The target is a response regulator receiver domain-containing protein from Citreimonas salinaria.

Target sequence: MRNVGTTSVLILDDEVIVALDLAQTVEDAGFSVSGPFHAAAPALQAIEQAPPRAAILDVNLGGQKTSRDVAALLSDMDVPFIFLTGYDVSGSDVLEAFPAVERVSKPVDMVGLIGWVQKTVVR

Starting binder, a nanobody numbered sequentially along the chain: QVQLQESGGGLVQAGGSLRLSCAASGSISSIFTMGWYRQAPGKQREFVAISTRRRGYAAGSVKGRFTISRDNAKNTVYLQMNSLEPEDTAVYYCNVLDNGDEYWGQGTQVTVSA

The predicted pose of the binder on its target:
């Protein structure tokens, strides 16, 4: 089953090819995708309209922009999410602000990521 | 543009308390997180605490001593600093993201004497 109605997974990553690969992987596992989004603002708008069941967030969105506000909104709504971290895993203020949130380093282990999604959104 | 006004710094003896405030004003679109960072002389700026609309998180080094809180209606964040130690001496900066754009306060000095 490629789409389970209200079961959507939000994807936010400023790297377009990575975001599309993640979206394809999530759709192949049977979930719908919100996005993928490449910047915080459209992701925030989408979450406010229809909260996803889970989210996959890159920490760094290019320049000095981060997914901090998207993580904040999801956290306030008790929507589970996972961070993707770059090759430089130096402490980020976003990661320190949400220390209980799981992290996956890039390059992404897609099998592990889908395992997390399945555990998080499927009862 | 978002304007940030910090207050509450000063000189305090070790073991004492201070409360920092930061009010955001101006052309505010959507503020989800407000936070505090600090920079001691000769050190890199470090994360202290961040508040979402509902929840606060503090860095491990200050957890249990510092509490962040927020008045969403006033776009104001507070940092209650208890059991202050000389190592807490730094300039404390308010940080706000408004619709993804980052704004910093001018900083307020906190000095903790032994």
């Amino acid at each position: 089953m490629r789409n389970v109605g209200t079961t959507s997974v939000l994807i936010l990553d400023d790297e377009v090819i990575v975001a599309l690969d993640l979206a394809q992987t999530v759709e192949d596992a049977g979930f719908s995708v919100s996005g993928p989004f490449h910047a915080a603002a459209p992701a925030l708008q989408a979450i406010e309209q229809a909260p996803p069941r889970a989210a996959i967030l890159d920490v760094n969105l290019g320049g000095q922009k981060t997914s901090r506000d998207v993580a904040a909104l999801l956290s306030d709504m008790d929507v589970p999410f996972i961070f993707l971290t770059g090759y430089d895993v130096s402490g980020s203020d976003v990661l320190e602000a949400f220390p209980a949130v799981e992290r996956v380093s890039k390059p992404v282990d897609m099998v592990g990521l889908i395992g997390w999604v399945q555990k998080t959104v499927v009862r | 543009q978002v304007q940030l006004q910090e207050s509450g710094g000063g000189l305090v003896q070790a073991g004492g308390s201070l409360r920092l405030s930061c009010a955001a004003s101006g052309s505010i679109s959507s503020i989800f997180t407000m936070g505090w960072y600090r920079q001691a002389p000769g050190k890199q700026r470090e994360f202290v605490a961040i508040s979402t609309r509902r929840r606060g998180y503090a860095a491990g080094s200050v957890k249990g001593r510092f509490t962040i809180s927020r008045d969403n209606a006033k776009n104001t964040v507070y940092l209650q600093m208890n059991s202050l130690e000389p190592e807490d001496t730094a300039v404390y900066y308010c940080n706000v993201l408004d619709n993804g754009d980052e704004y910093w306060g001018q900083g307020t000095q906190v000095t903790v004497s032994a």

Everything said here about structure or binding is computed, read from a model's own confidence in the interface, and none of it has been measured.

The first candidate carries R53Y, a replacement in the binder's second CDR loop. It is likely to bind the target far less avidly than the incumbent, which here is the starting design. In the incumbent, R53 hydrogen-bonds to the target's D76 through its backbone, so the listed contact does not depend on the arginine side chain. The model finds no reliable placement for Y53, and the contacts do not explain the size of the drop. The starting design stays the incumbent.

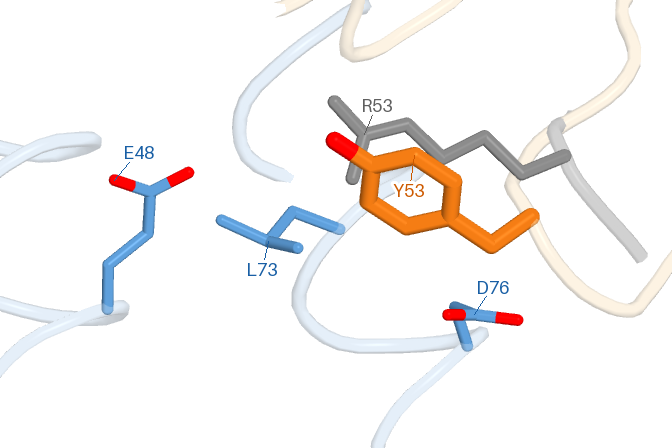
R53Y in close-up, with the old side chain in gray, the new one in orange and the target's E48, L73 and D76 in blue. Each close-up shows one of several predicted models, with close polar atoms joined by dashes; the text follows the consensus of the predictions, so the two can differ.

The next candidate combines Y57F, in CDR2, with G100K, in CDR3. In comparison to the incumbent, it shows a large predicted loss of affinity for the target. Y57 hydrogen-bonds to the target's S75 and packs against A97 and F98, while G100 has only slight contact with K65. Neither new residue is placed with confidence. One possible reason is that K100 brings a positive charge close to another, the target's K65, but the two replacements cannot be judged separately. Neither is kept.

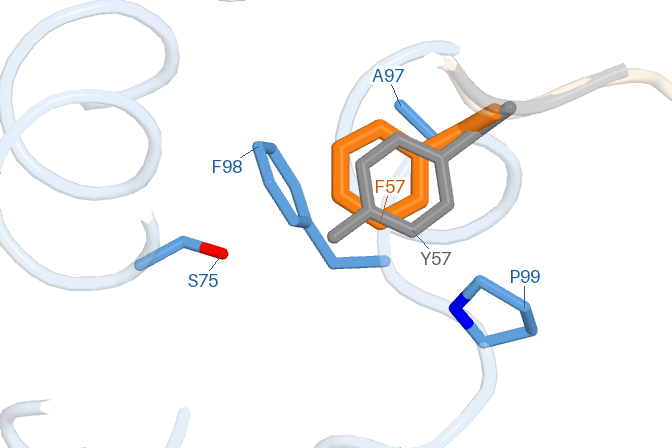
Y57F, laid onto the earlier design's pose, beside the target's S75, A97, F98 and P99.

Now two CDR3 replacements arrive together, L97V and N99T. Once they are made, the interaction with the target is predicted to be undermined, plainly though not drastically. L97 rests on the target's R68 and D69, whereas N99 has no lasting contact to lose. Valine is shorter than leucine and may cover those two residues less well. That is only an inference, since the new side chains have no dependable placement and the replacements are tested as a pair. The incumbent is unchanged.

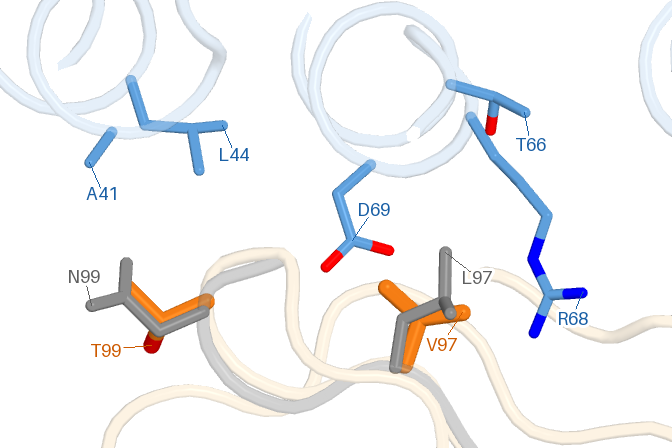
L97V and N99T, laid onto the earlier design's pose, near the target's A41, L44, T66, R68 and D69.

F32L changes a CDR1 residue that faces a helix of the target. The F32L variant is predicted to be a stronger binder than the incumbent, by a clear margin. F32 packs against the target's L44, D69 and L73; L32 keeps the first two and gives up L73. On contacts alone this looks like a small loss, so the listed contacts do not account for the gain. F32L is carried forward, and the incumbent now has L32.

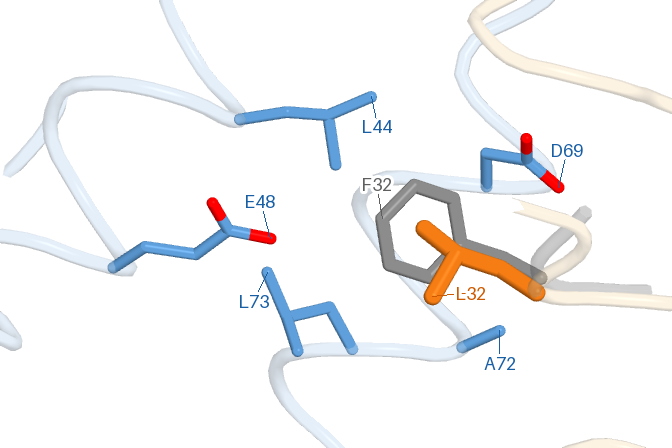
F32L beside the target's L44, E48, D69, A72 and L73.

L97Q returns to the CDR3 leucine. This replacement in the binder is likely to make it a much poorer binder than the incumbent. Q97 still packs against the target's R68 and D69, just as L97 does, so the contact list is the same before and after. What differs is character: glutamine is about as long as leucine but polar, and it probably gives up hydrophobic contact that leucine supplies. L97 stays.

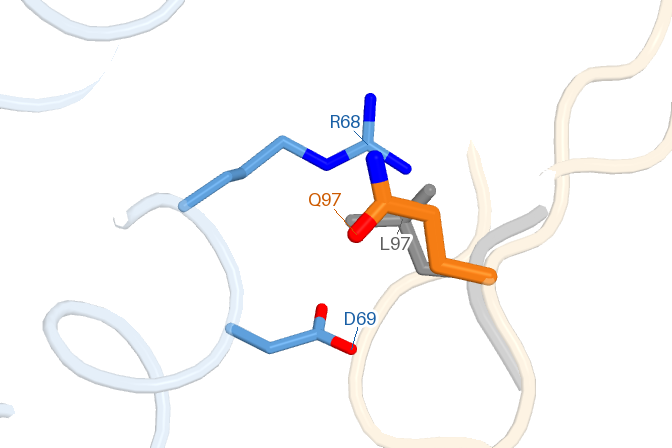
L97Q beside the target's R68 and D69.

The next candidate pairs R53Y with Y57S, both in CDR2. It is likely to bind the target more avidly than the incumbent, again by a clear margin. Y53 keeps the backbone hydrogen bond to the target's D76. At position 57 the tyrosine's hydrogen bond to S75 and its packing on A97 and F98 disappear, and the serine side chain hydrogen-bonds to the backbone of A97 instead. Nearby, the binder's T52 now packs on F98, perhaps because the smaller serine leaves it room. R53Y fared badly alone, but in the earlier F32 background, so the gain cannot be assigned to either replacement. Both are carried forward with L32.

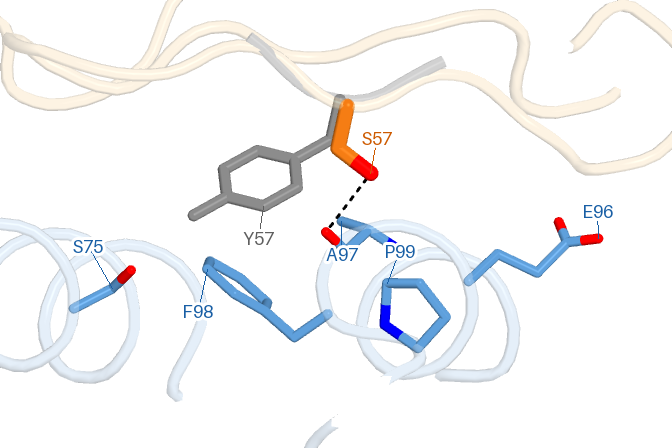
Y57S beside the target's S75, E96, A97, F98 and P99.

S57Y puts the original tyrosine back, and G100S accompanies it in CDR3. In comparison to the incumbent, the binder carrying both shows a large predicted loss of affinity for the target. Y57 recovers the hydrogen bond to S75 and packs on F98, but the bond to the backbone of A97 is gone. S100 keeps the backbone hydrogen bond that G100 makes to K65. The lost A97 bond may matter more than what tyrosine regains, although a contribution from G100S cannot be excluded. The incumbent keeps S57 and G100.

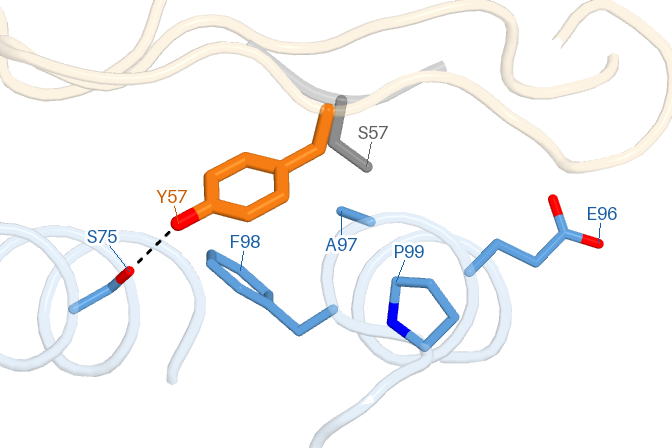
S57Y beside the target's S75, E96, A97, F98 and P99.

R54P in CDR2 comes with D101E in CDR3. Once both are made, the interaction with the target is predicted to be severely undermined. R54 is busy: its backbone hydrogen-bonds to the target's D76, its side chain hydrogen-bonds to that residue's backbone, and it packs there too. D101 only grazes K65. Neither P54 nor E101 is placed reliably. Proline has no positive charge to set beside the acidic D76, which is a likely part of the problem, though the pair is not separated. Neither replacement is kept.

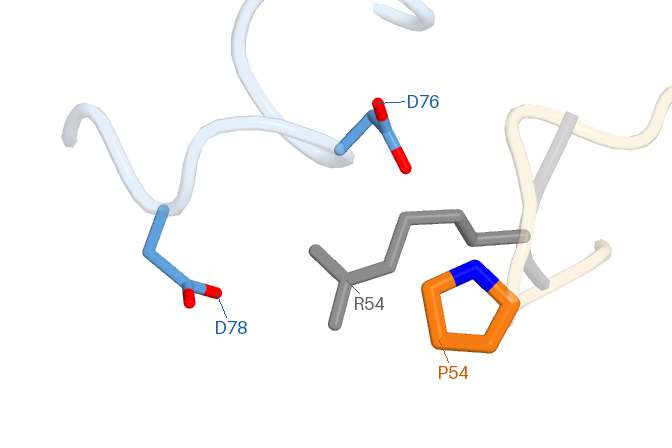
R54P beside the target's D76 and D78.

T52K tests the middle of CDR2. The T52K variant is predicted to be a far weaker binder than the incumbent. T52 packs on the target's A72 and F98 and hydrogen-bonds to D76. A positive charge near D76 might sound attractive, yet the model cannot place K52 with confidence. The long side chain may simply be too large for a spot that threonine fills. T52 stays.

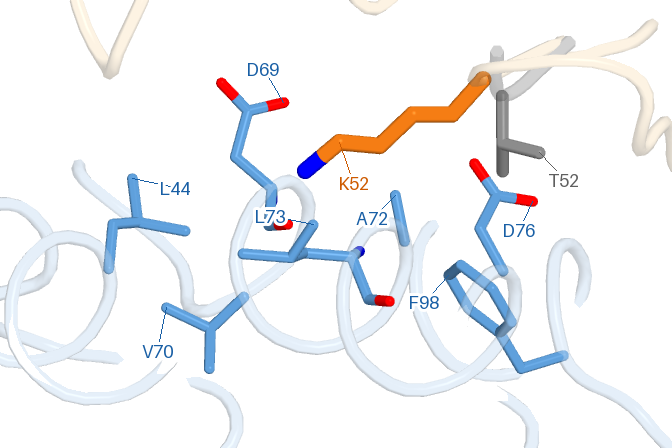
T52K, laid onto the earlier design's pose, near the target's L44, D69, V70, A72, L73, D76 and F98.

S57M puts a longer, nonpolar side chain at position 57. This replacement in the binder is likely to make it a much poorer binder than the incumbent. S57 holds the backbone of the target's A97 with a hydrogen bond, which a methionine side chain is poorly suited to replace. That is a reasonable inference, but M57 itself has no trustworthy placement. S57 stays.

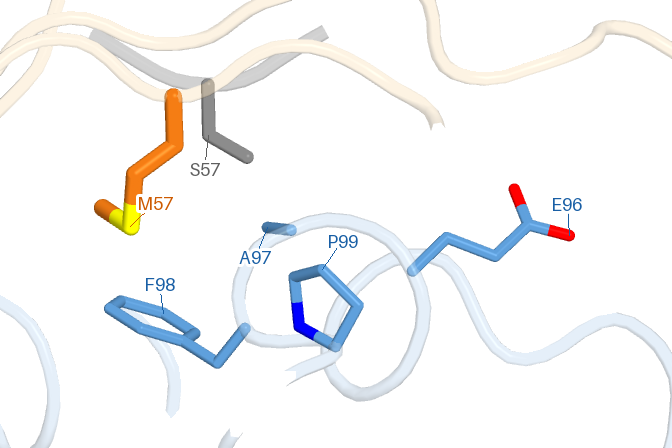
S57M beside the target's E96, A97, F98 and P99.

T52Y brings an aromatic ring to position 52. The candidate is likely to bind the target far less avidly than the incumbent. The threonine's packing on A72 and F98 and its hydrogen bond to D76 are again what is at stake, and the model offers no firm position for Y52. As with lysine, excess size is the simplest suspect. The incumbent is unchanged.

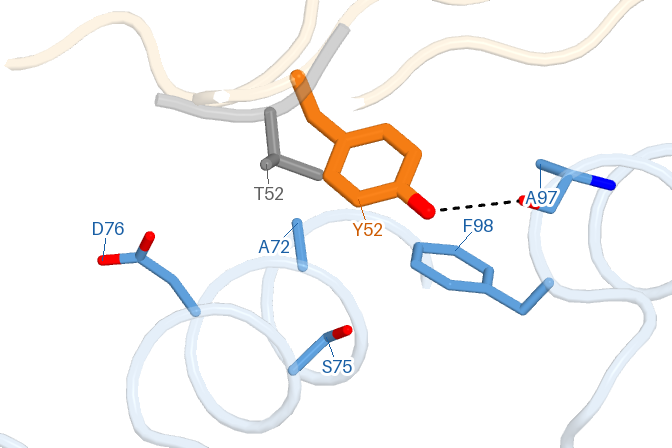
T52Y beside the target's A72, S75, D76, A97 and F98.

T52F keeps the ring but drops the hydroxyl. In comparison to the incumbent, the binder carrying T52F shows a large predicted loss of affinity for the target. This time the contacts are visible, and there are more of them: F52 packs on A72, S75, D76 and F98, while the binder's T33 packs on D69 and R55 on D76. The hydrogen bond to D76 is missing. Bulk is the feature shared by lysine, tyrosine and phenylalanine, so it remains the likeliest common fault, and extra packing does not rescue it. T52 stays.

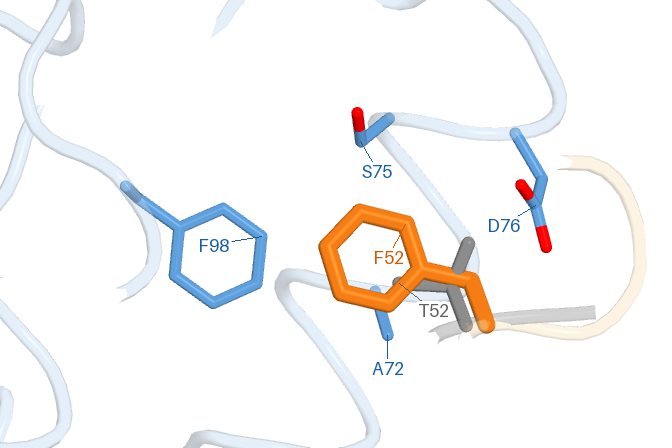
T52F beside the target's A72, S75, D76 and F98.

L32Y revisits CDR1. Once it is made, the interaction with the target is predicted to be strengthened, by a clear margin. Y32 keeps the packing on L44 and D69, adds L73, hydrogen-bonds to E48 and makes a backbone hydrogen bond to D69. The binder's T33 also gains a backbone hydrogen bond to D69, while G100 loses its own to K65. Tyrosine probably suits this site because it joins an aromatic ring to a polar hydroxyl, which neither phenylalanine nor leucine does. L32Y is carried forward, alongside Y53 and S57.

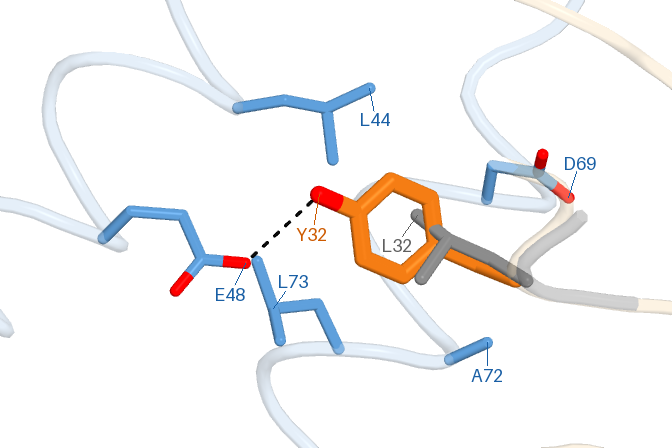
L32Y beside the target's L44, E48, D69, A72 and L73.

I50V, in CDR2, is paired with D101K, in CDR3. The variant is predicted to be a far weaker binder than the incumbent. I50 packs on the target's R68 and A97, and D101 forms a salt bridge with K65. In the new model the binder sits elsewhere: V50 packs on I17 and L20, and K101 has only marginal contact with P107. Reversing the charge at 101 removes the attraction to K65, a plausible cause, but the paired test leaves I50V's share unknown. Neither replacement is kept.

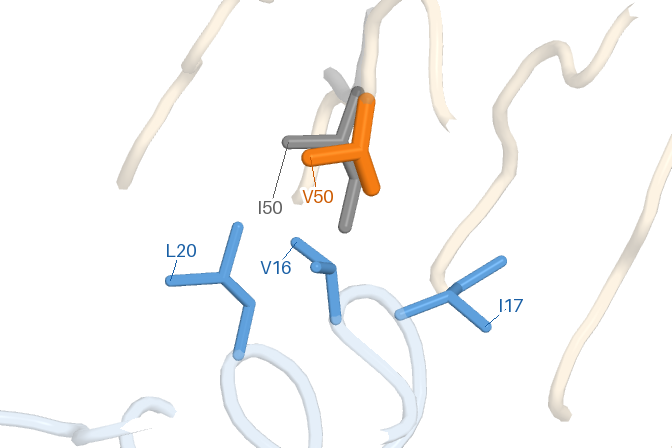
I50V, with the old binder laid onto the new pose, near the target's V16, I17 and L20.

Y32V and T33R alter neighboring CDR1 residues. Together these replacements are likely to make a much poorer binder than the incumbent. Y32 has the contacts just described, and T33 packs on R68 and D69, hydrogen-bonds to both and adds a backbone hydrogen bond to D69. Neither new side chain is placed dependably. Valine offers neither ring nor hydroxyl, which may contribute, but the effect of R33 cannot be separated from it. The incumbent keeps Y32 and T33.

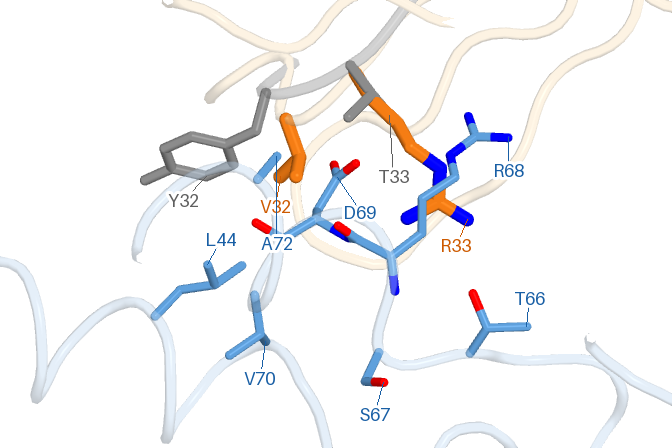
Y32V and T33R, laid onto the earlier design's pose, near the target's L44, T66, S67, R68, D69, V70 and A72.

T33I tests position 33 alone. The T33I variant is likely to bind the target far less avidly than the incumbent. I33 packs on R68, D69 and A72, but the threonine's hydrogen bonds to R68 and D69 vanish, and T52 no longer packs on F98. A new salt bridge between the binder's E102 and the target's R68 does not make up the difference. Isoleucine has no polar group in its side chain to offer this charged pair, the probable weakness. T33 stays.

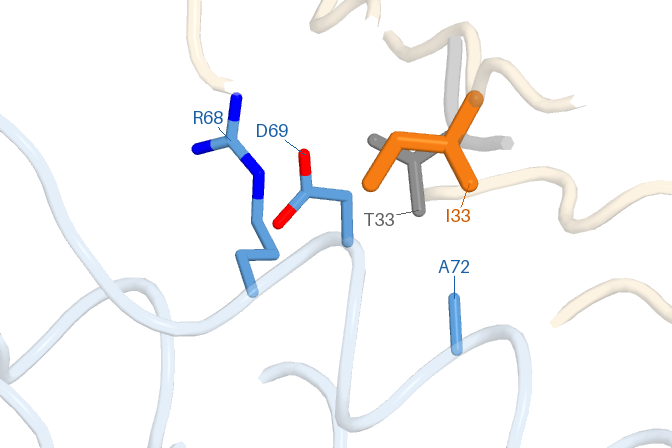
T33I beside the target's R68, D69 and A72.

The overall best is therefore the incumbent that L32Y produced. It differs from the starting design by F32Y, R53Y and Y57S, and is predicted to bind far better than that design.

Final binder: QVQLQESGGGLVQAGGSLRLSCAASGSISSIYTMGWYRQAPGKQREFVAISTYRRGSAAGSVKGRFTISRDNAKNTVYLQMNSLEPEDTAVYYCNVLDNGDEYWGQGTQVTVSA

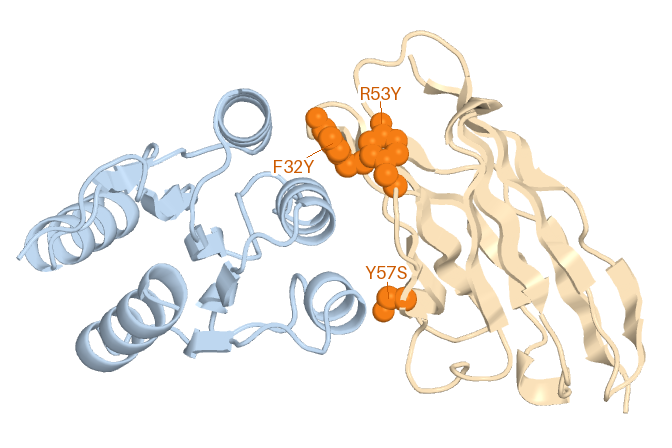
The whole final complex, with the target in pale blue, the binder in pale orange and the side chains that differ from the start as orange spheres.

What does this target want from a binder? The predictions favor a tyrosine at 32, whose ring packs by L44 and L73 while its side chain also bonds with E48. They favor a small polar residue at 33, where threonine serves R68 and D69 and isoleucine fails. Position 52 wants to stay compact: threonine fits between A72, D76 and F98, and three larger residues all fail. Position 57 appears to want a small polar side chain that can hold the backbone of A97. Serine's arrival was tested only alongside R53Y, but methionine fails on its own. Position 97 favors leucine; glutamine fails alone, while the evidence against valine is shared with N99T.

Other lessons are softer. An arginine at 54 suits D76, and an acid at 101 suits K65, but both were tested only in pairs. Tyrosine at 53 belongs to the best design, yet it failed alone in the starting background, so its value may depend on its surroundings. R55, which forms a salt bridge with D78, was never varied. The things to avoid are bulk at 52, nonpolar side chains at 33 and 57, a polar one at 97 and, more tentatively, added positive charge near K65.